Engineer: The target is a polyketide cyclase from Microbacteriaceae, and the site combines a helical surface with a neighbouring strand. The binder is a nanobody, numbered sequentially along its chain.

Target: MMPNETSFERLSEIQNEILSFSMEQVGDKVDKFYVQGRITDDSYGNVTSVEGNVRTVIVGGRVLDVSAVLDDTGFYENVAFVRPRITELHDILRTVQGKSPVRFRWAMDTKAGTAESDWTYYDDLSAEEKKDDFWLFSKGDNAWTAQLEAELAGE

Starting binder: DVQLVESGGGLVQAGGSLGLSCAASGTILDTIIPGWYRQAPGKQREMVATSTSSGRTKYADSAKGRFTISRDNAKNTVYLQMNSLKPEDTAVYYCNYEVKLTLSRWRFYWGQGTQVTVSS

The two are predicted to dock like this:
């Protein structure tokens, strides 16, 4: 295991790779895109599933699904690129911090050329978010999308 | 906020050299990772070189021994010296600054790019 500085550099490289790949796929078609998903661990902290890809996009003030700008082939390519890299990021973060993230929503502003990555840890979830995975995931994403729509309307 | 401007691109013959620079306007926090990426037509954007605040550097295999990244922190400027250029180095070169707010929250800034064309 390399020193923490080497881990920091690898975290940076992987995030850059995911954002750059996604930017190439949809960047000229959207004003903003989100790379989002979740990670499920077993009781030992080993990853058992990863969901992750470009999902939410902003086009002309509208919140849309990525399927509005990316066909099934492009979507599969994004999934195949993103998920293994998220697994590596998770493992690095767990090693460095002693805890694993469970959800991510990264935002890229394609016109400004800026992005912000963000992770959520299990203990940071609300009590509602910690309930049944199926309902929590769907409800959380719908509420978040509705908030994005409200913010854009208030502009 | 932060704005990045690349310069130094152009047309050069194979075997020649070019120096790229990237100036950042605005104040950038002390934990940044500057770097250079490139994108050739029809290809994915790839890392070419990165430099940490501690002075460590990393290069893509295709750039090792030919390219040198350097930085001038007083000027908020990052450089890429490219020697022994080959036609396959033809690409738009982008500088990038990354700011770690926490291990879980990062900001990324990209320039608009500068074209490098290497003729055979």
């Amino acid at each position: 295991m390399m020193p923490n500085e080497t881990s920091f550099e690898r975290l940076s490289e992987i995030q850059n790779e995911i954002l750059s790949f996604s930017m190439e796929q949809v960047g000229d078609k959207v004003d903003k895109f989100y790379v989002q998903g979740r990670i499920t661990d077993d009781s030992y902290g080993n990853v058992t599933s990863v969901e992750g890809n470009v999902r939410t996009v902003i086009v002309g003030g509208r919140v849309l699904d990525v399927s509005a700008v990316l066909d099934d082939t492009g979507f599969y390519e994004n999934v195949a690129f993103v998920r293994p890299r998220i697994t590596e990021l998770h493992d690095i973060l767990r090693t460095v911090q002693g805890k694993s993230p469970v959800r991510f929503r990264w935002a890229m502003d394609t016109k400004a050329g800026t992005a912000e990555s963000d992770w959520t840890y299990y203990d940071d979830l609300s009590a509602e978010e910690k309930k049944d995975d199926f309902w929590l995931f769907s409800k959380g994403d719908n509420a978040w999308t509705a908030q994005l729509e409200a913010e854009l309307a208030g502009e | 906020d932060v704005q990045l401007v690349e310069s130094g691109g152009g047309l050069v013959q194979a075997g020649g050299s070019l120096g790229l620079s990237c100036a950042a306007s605005g104040t950038i926090l002390d934990t940044i990772i500057p770097g250079w990426y490139r994108q050739a037509p029809g290809k994915q954007r790839e890392m070419v070189a990165t430099s940490t605040s501690s002075g460590r550097t990393k290069y893509a295999d295709s750039a090792k021994g030919r390219f040198t990244i350097s930085r001038d922190n007083a000027k908020n400027t990052v450089y890429l010296q490219m020697n022994s250029l080959k036609p396959e180095d033809t690409a738009v070169y982008y500088c990038n600054y990354e700011v770690k707010l926490t291990l879980s929250r990062w900001r990324f800034y990209w320039g608009q790019g500068t074209q490098v064309t290497v003729s055979s």

Analyst: Every structure and binding outcome here is a computed prediction, and none comes from an experiment. At the start, the binder's CDR3 pairs its backbone with the target strand around Ala115 to Trp119, while CDR2 faces the target's acidic Glu5, Glu9 and Glu13.

Engineer: Each step builds on the incumbent, the best design so far. Does K58R with R105G make a better binder?

Analyst: No, a worse one is predicted. Binder Lys58 forms a salt bridge with target Glu13, and binder Arg105 with target Glu116. Arginine keeps the charge at 58, whereas glycine removes it at 105 and can loosen the loop. The variant cannot be placed reliably, so the cause stays uncertain.

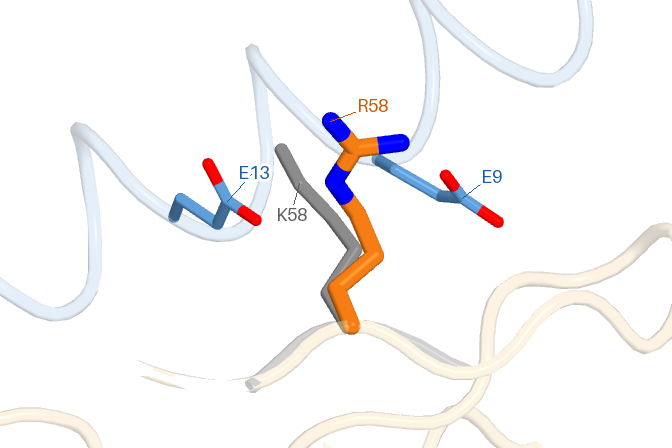
K58R is overlaid on the earlier pose near target Glu9 and Glu13, with the old side chain gray, the new orange and target residues blue. Throughout, dashed lines are the polar contacts of just the one model drawn; a bond that most other predictions lack is treated as absent in the text.

Engineer: In which direction does F108H push binding?

Analyst: Downward, in the prediction. Phe108, in CDR3, rests against target Gln15, Asn16, Leu19 and Ala115, spanning helix and strand. The smaller, more polar histidine probably fills that space less well, though the variant has no dependable bound structure to inspect.

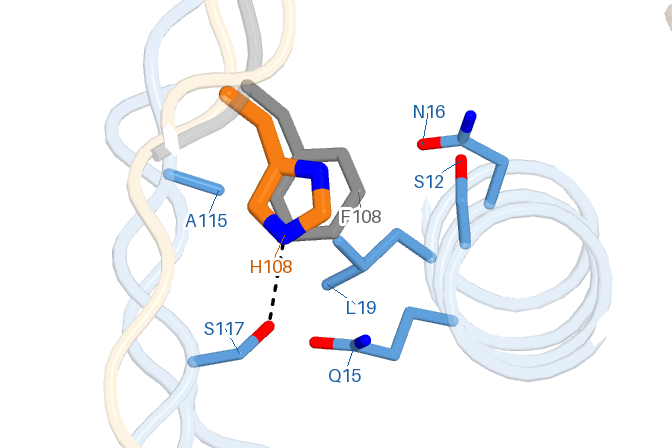
F108H is shown with target Gln15, Asn16, Leu19 and Ala115.

Engineer: What happens to affinity with E98N and S104T, both in CDR3?

Analyst: Predicted affinity rises sharply, and this becomes the incumbent. Asn98 keeps the glutamate's hydrogen bonds to target Ser12 and Asn16. Thr104 keeps the backbone bond to target Trp119 and leans against target Tyr121, where serine makes a hydrogen bond. Shedding negative charge near an acidic helix may help, as may the added methyl group, but neither mutation is isolated.

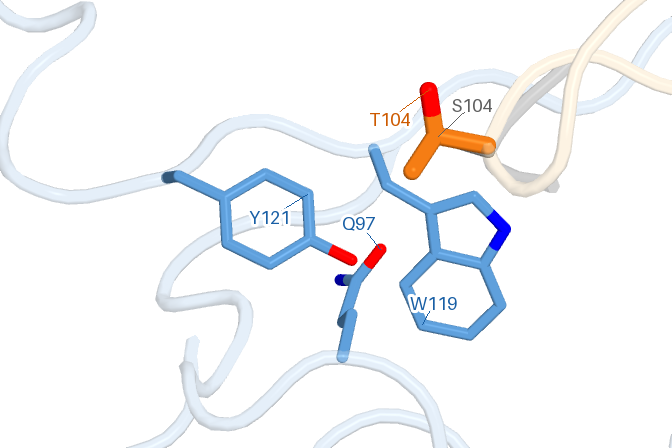
S104T is shown with target Gln97, Trp119 and Tyr121.

Engineer: Does N98Y with L103N improve the binder?

Analyst: No, it is predicted to be far worse. In the incumbent, Asn98 bonds to target Ser12 and Asn16, and CDR3's Leu103 nestles against target Phe8, Leu93 and Gln97. Tyrosine may crowd the helix, and asparagine may be too polar for the leucine's patch. The new contacts are too uncertain to tell.

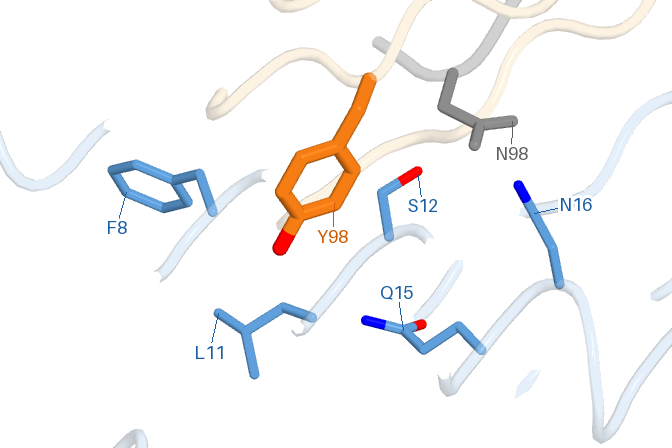
N98Y is shown with target Ser12, Gln15 and Asn16.

Engineer: Which way does F108T move binding?

Analyst: Steeply downward, as modelled. Binder Thr108 retains the backbone bond to target Ala115 and hydrogen-bonds to target Gln15, but loses the ring's contact with Asn16 and Leu19. Binder Leu103 also leaves target Phe8. A new polar bond apparently cannot replace a large nonpolar surface.

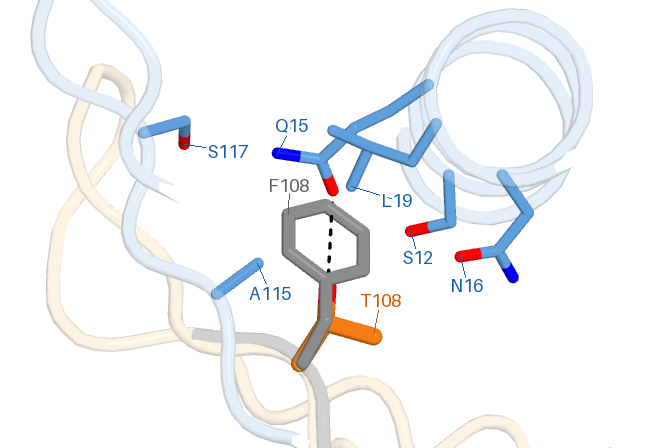
F108T is shown with target Gln15, Asn16, Leu19 and Ala115.

Engineer: What do N98S and F108H together do to affinity?

Analyst: Computed affinity falls. Binder Ser98 preserves the hydrogen bonds to target Ser12 and Asn16. Binder His108 still touches target Leu19 and Ala115, and adds hydrogen bonds to Gln15 and Asn16. Histidine's earlier loss makes it a suspect, although serine may contribute.

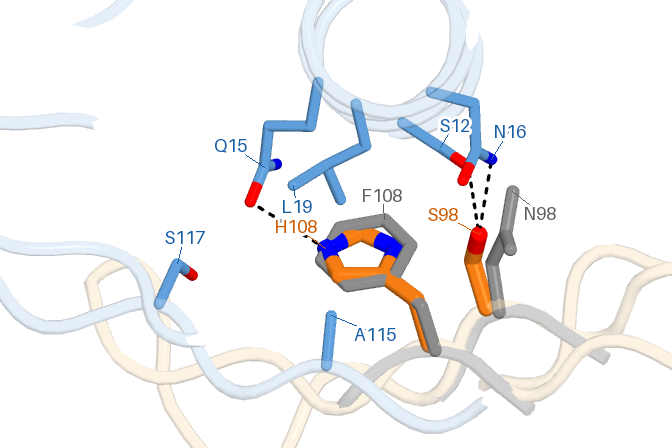
F108H and N98S are shown with target Ser12, Gln15, Asn16 and Leu19.

Engineer: Does T52L, in CDR2, make a better binder?

Analyst: No, the prediction is about the same, so the incumbent stays. Leucine lies against target Glu9, as threonine does. Binder Ser54 switches its hydrogen bonding from target Glu5 to Glu9, and binder Arg105 gains a salt bridge to target Asp118, but binder Trp106 loses target Phe8. Gains and losses may cancel.

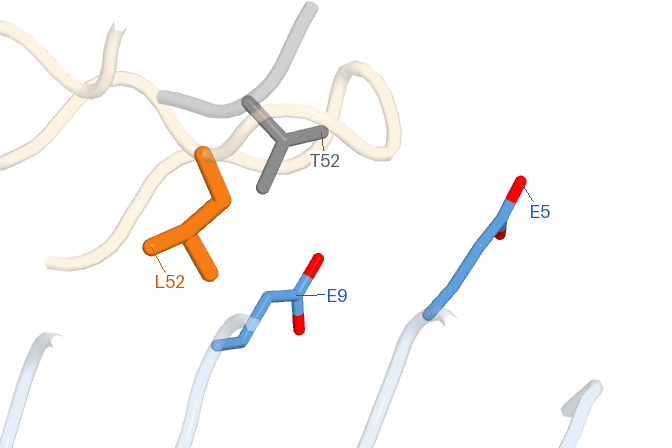
T52L is shown with target Glu5 and Glu9.

Engineer: In which direction do T104S and R107G push binding?

Analyst: Far downward, by prediction. The incumbent's Thr104 contacts target Trp119 and Tyr121, and its Arg107 forms a salt bridge with target Glu116. This step removes a methyl group and a positive charge, and puts flexible glycine in the paired stretch of CDR3. Any of these could matter, and no trustworthy placement emerges.

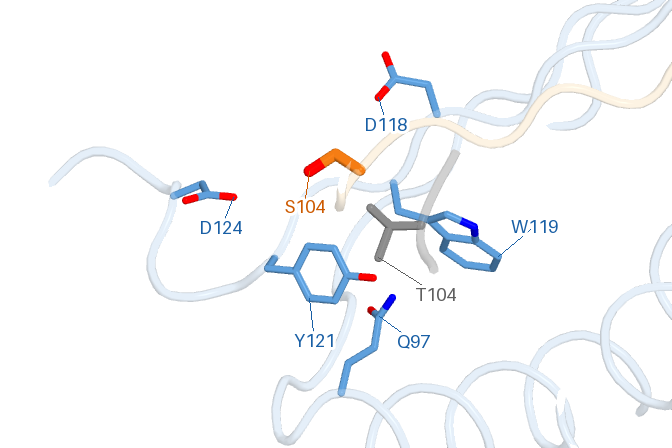
T104S is shown with target Asp118, Trp119 and Tyr121.

Engineer: What happens to affinity when P34A and T52S are introduced?

Analyst: Predicted affinity rises, giving a new incumbent. Binder Ser52 stays against target Glu9 and adds a hydrogen bond to it. Position 34, in CDR1, makes no lasting target contact before or after, yet neighbouring Ile32 now reaches target Glu9, and Ile33 reaches target Ser12 and Glu13. Removing proline may let CDR1 settle against the helix, but the credit cannot be divided.

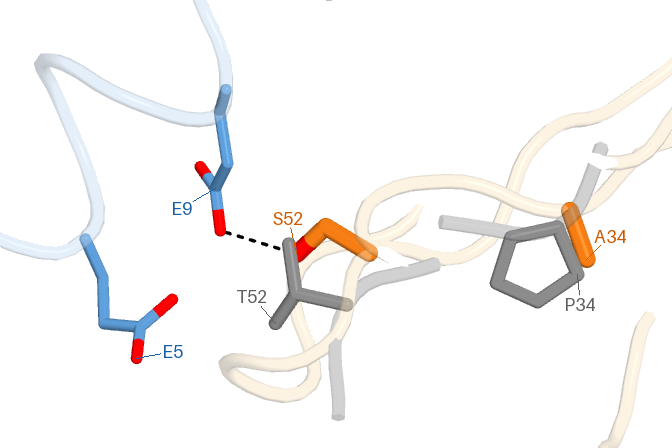
T52S and P34A are shown with target Glu5 and Glu9.

Engineer: Is the binder better with K100R and F108H?

Analyst: No, it is modelled as worse. Arg100, in CDR3, touches target Phe8 as lysine does. Binder His108 gives up target Asn16 and hydrogen-bonds to target Ser117. The framework gains some contacts, but binder Leu103 loses target Phe8 and Leu93, which suggests poorer nonpolar packing along CDR3.

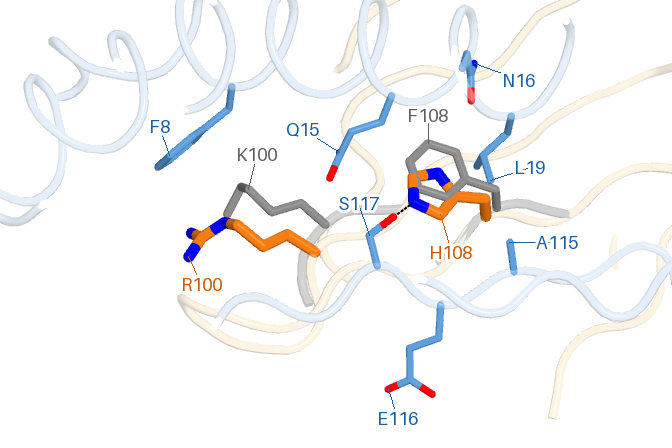
F108H and K100R are shown with target Phe8, Asn16, Leu19 and Ser117.

Engineer: Where do I33Y and N96D take binding?

Analyst: Sharply downward, in the computation. Binder Ile33 sits against target Ser12 and Glu13, while Asn96, in CDR3, only grazes target Asn16. Tyrosine may be too bulky, and aspartate brings negative charge toward an acidic helix. Both are inferences, since the variant's position on the target is unresolved.

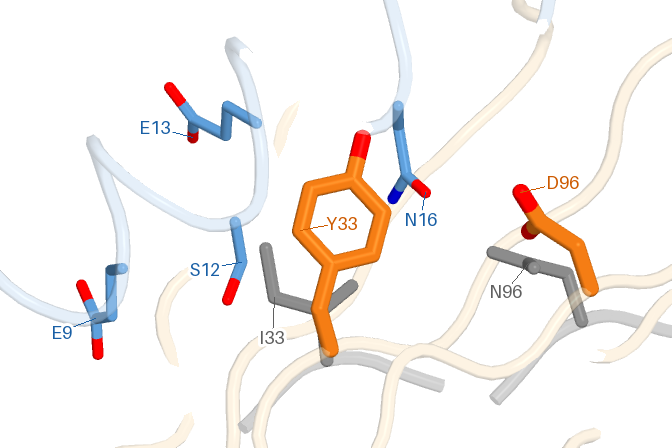
I33Y and N96D are shown with target Ser12, Glu13 and Asn16.

Engineer: How does affinity respond to L103P?

Analyst: It is predicted to fall. Binder Leu103 covers target Phe8, Leu93, Val96 and Gln97, whereas proline merely brushes Gln97. This largely hydrophobic patch seems to need leucine's reach, and proline may also bend the loop unfavorably.

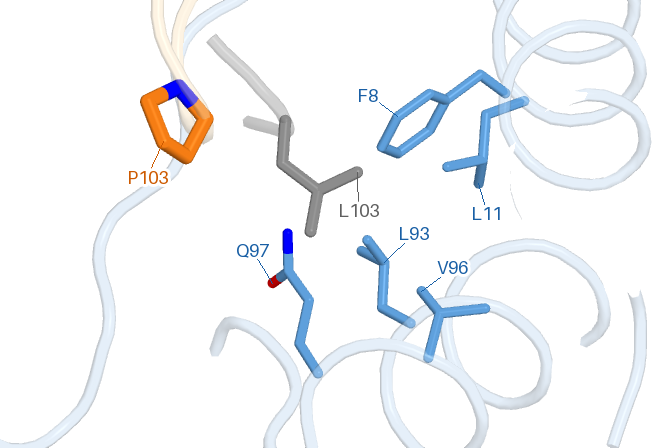
L103P is shown with target Phe8, Leu93, Val96 and Gln97.

Engineer: Does S53K, in CDR2, make a better binder?

Analyst: Yes, the prediction says it does, and it becomes the incumbent. Serine has only glancing contact with target Glu9, and lysine has equally little with target Glu5, so contacts do not explain the gain. Longer-range attraction to these glutamates is plausible.

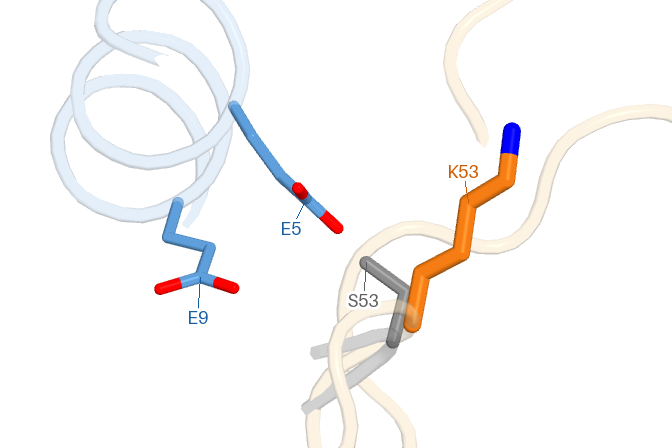
S53K is shown with target Glu5 and Glu9.

Engineer: Which way do K100R and F108H push binding on this incumbent?

Analyst: Strongly downward, as predicted. Binder Arg100 retains target Phe8, while binder His108 again trades target Asn16 for a bond to Ser117. Binder Leu103 loses target Leu93, and binder Arg107 no longer lies against target Glu116. The contacts do not clearly explain why the penalty is larger here.

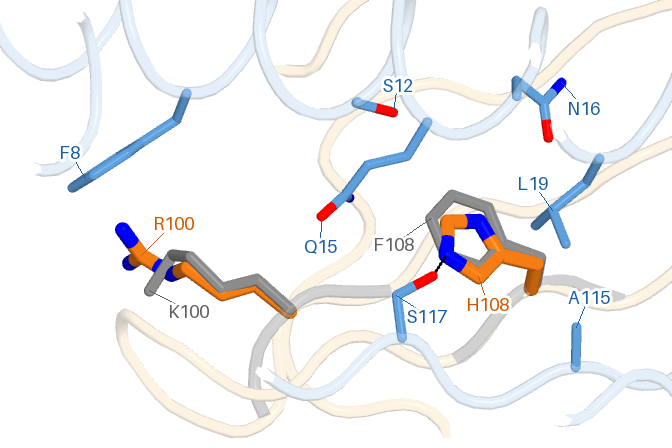
F108H and K100R are shown with target Phe8, Gln15, Asn16 and Ser117.

Engineer: What happens to affinity with F108H alone now?

Analyst: Modelled affinity falls. Histidine keeps target Gln15, Leu19 and Ala115 and makes the same exchange of Asn16 for Ser117. It therefore carries a cost without K100R, probably because this space suits a nonpolar ring better than a polar one.

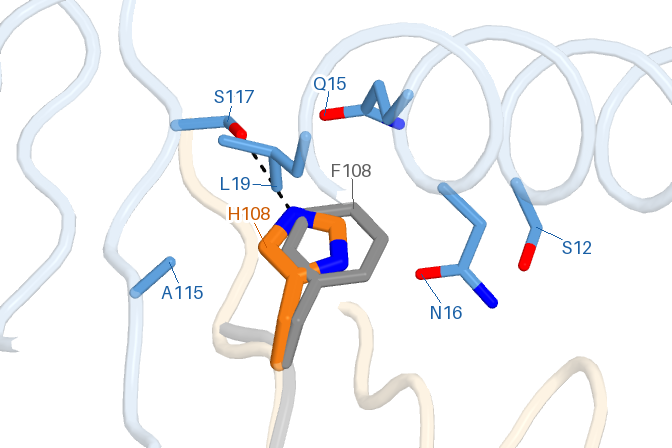
F108H is shown with target Asn16, Leu19, Ala115 and Ser117.

Engineer: Which design is best overall?

Analyst: The one carrying P34A, T52S, S53K, E98N and S104T. It is predicted to bind far better than the start, and its interface is modelled with confidence.

Final binder: DVQLVESGGGLVQAGGSLGLSCAASGTILDTIIAGWYRQAPGKQREMVATSSKSGRTKYADSAKGRFTISRDNAKNTVYLQMNSLKPEDTAVYYCNYNVKLTLTRWRFYWGQGTQVTVSS

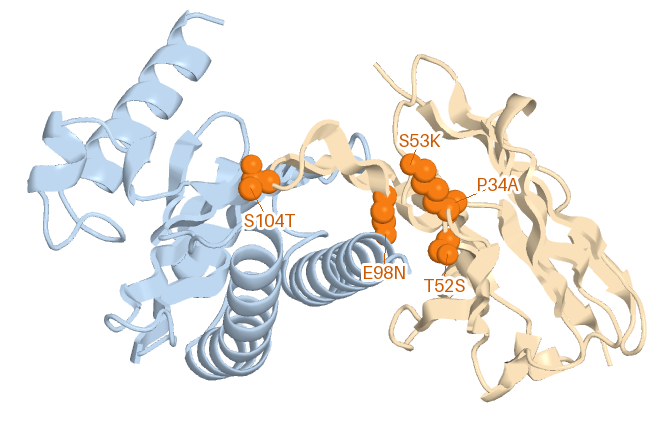
The final complex shows the target in pale blue and the binder in pale orange, with side chains changed from the start as orange spheres.

Engineer: What does this target want from a binder?

Analyst: The predictions favor backbone pairing from binder Thr104, Trp106, Phe108 and framework Trp110 to target Trp119, Ser117, Ala115 and Gly113, respectively, with the aromatic side chains against the helix. They favor phenylalanine at binder position 108 and a nonpolar side chain with leucine's reach at 103.

They also favor positive binder residues near the target's glutamates: Lys53, Arg56 and Lys58 by the helix, and Arg105 and Arg107 by the strand. Neutral Asn98 with Thr104, and small Ala34 with Ser52, are supported as pairs.

Avoid histidine or threonine at 108, even where they add hydrogen bonds, and proline at 103. Glycine at 105 or 107, tyrosine at 33 or 98, aspartate at 96 and asparagine at 103 also look unfavorable, though each appears only alongside another mutation.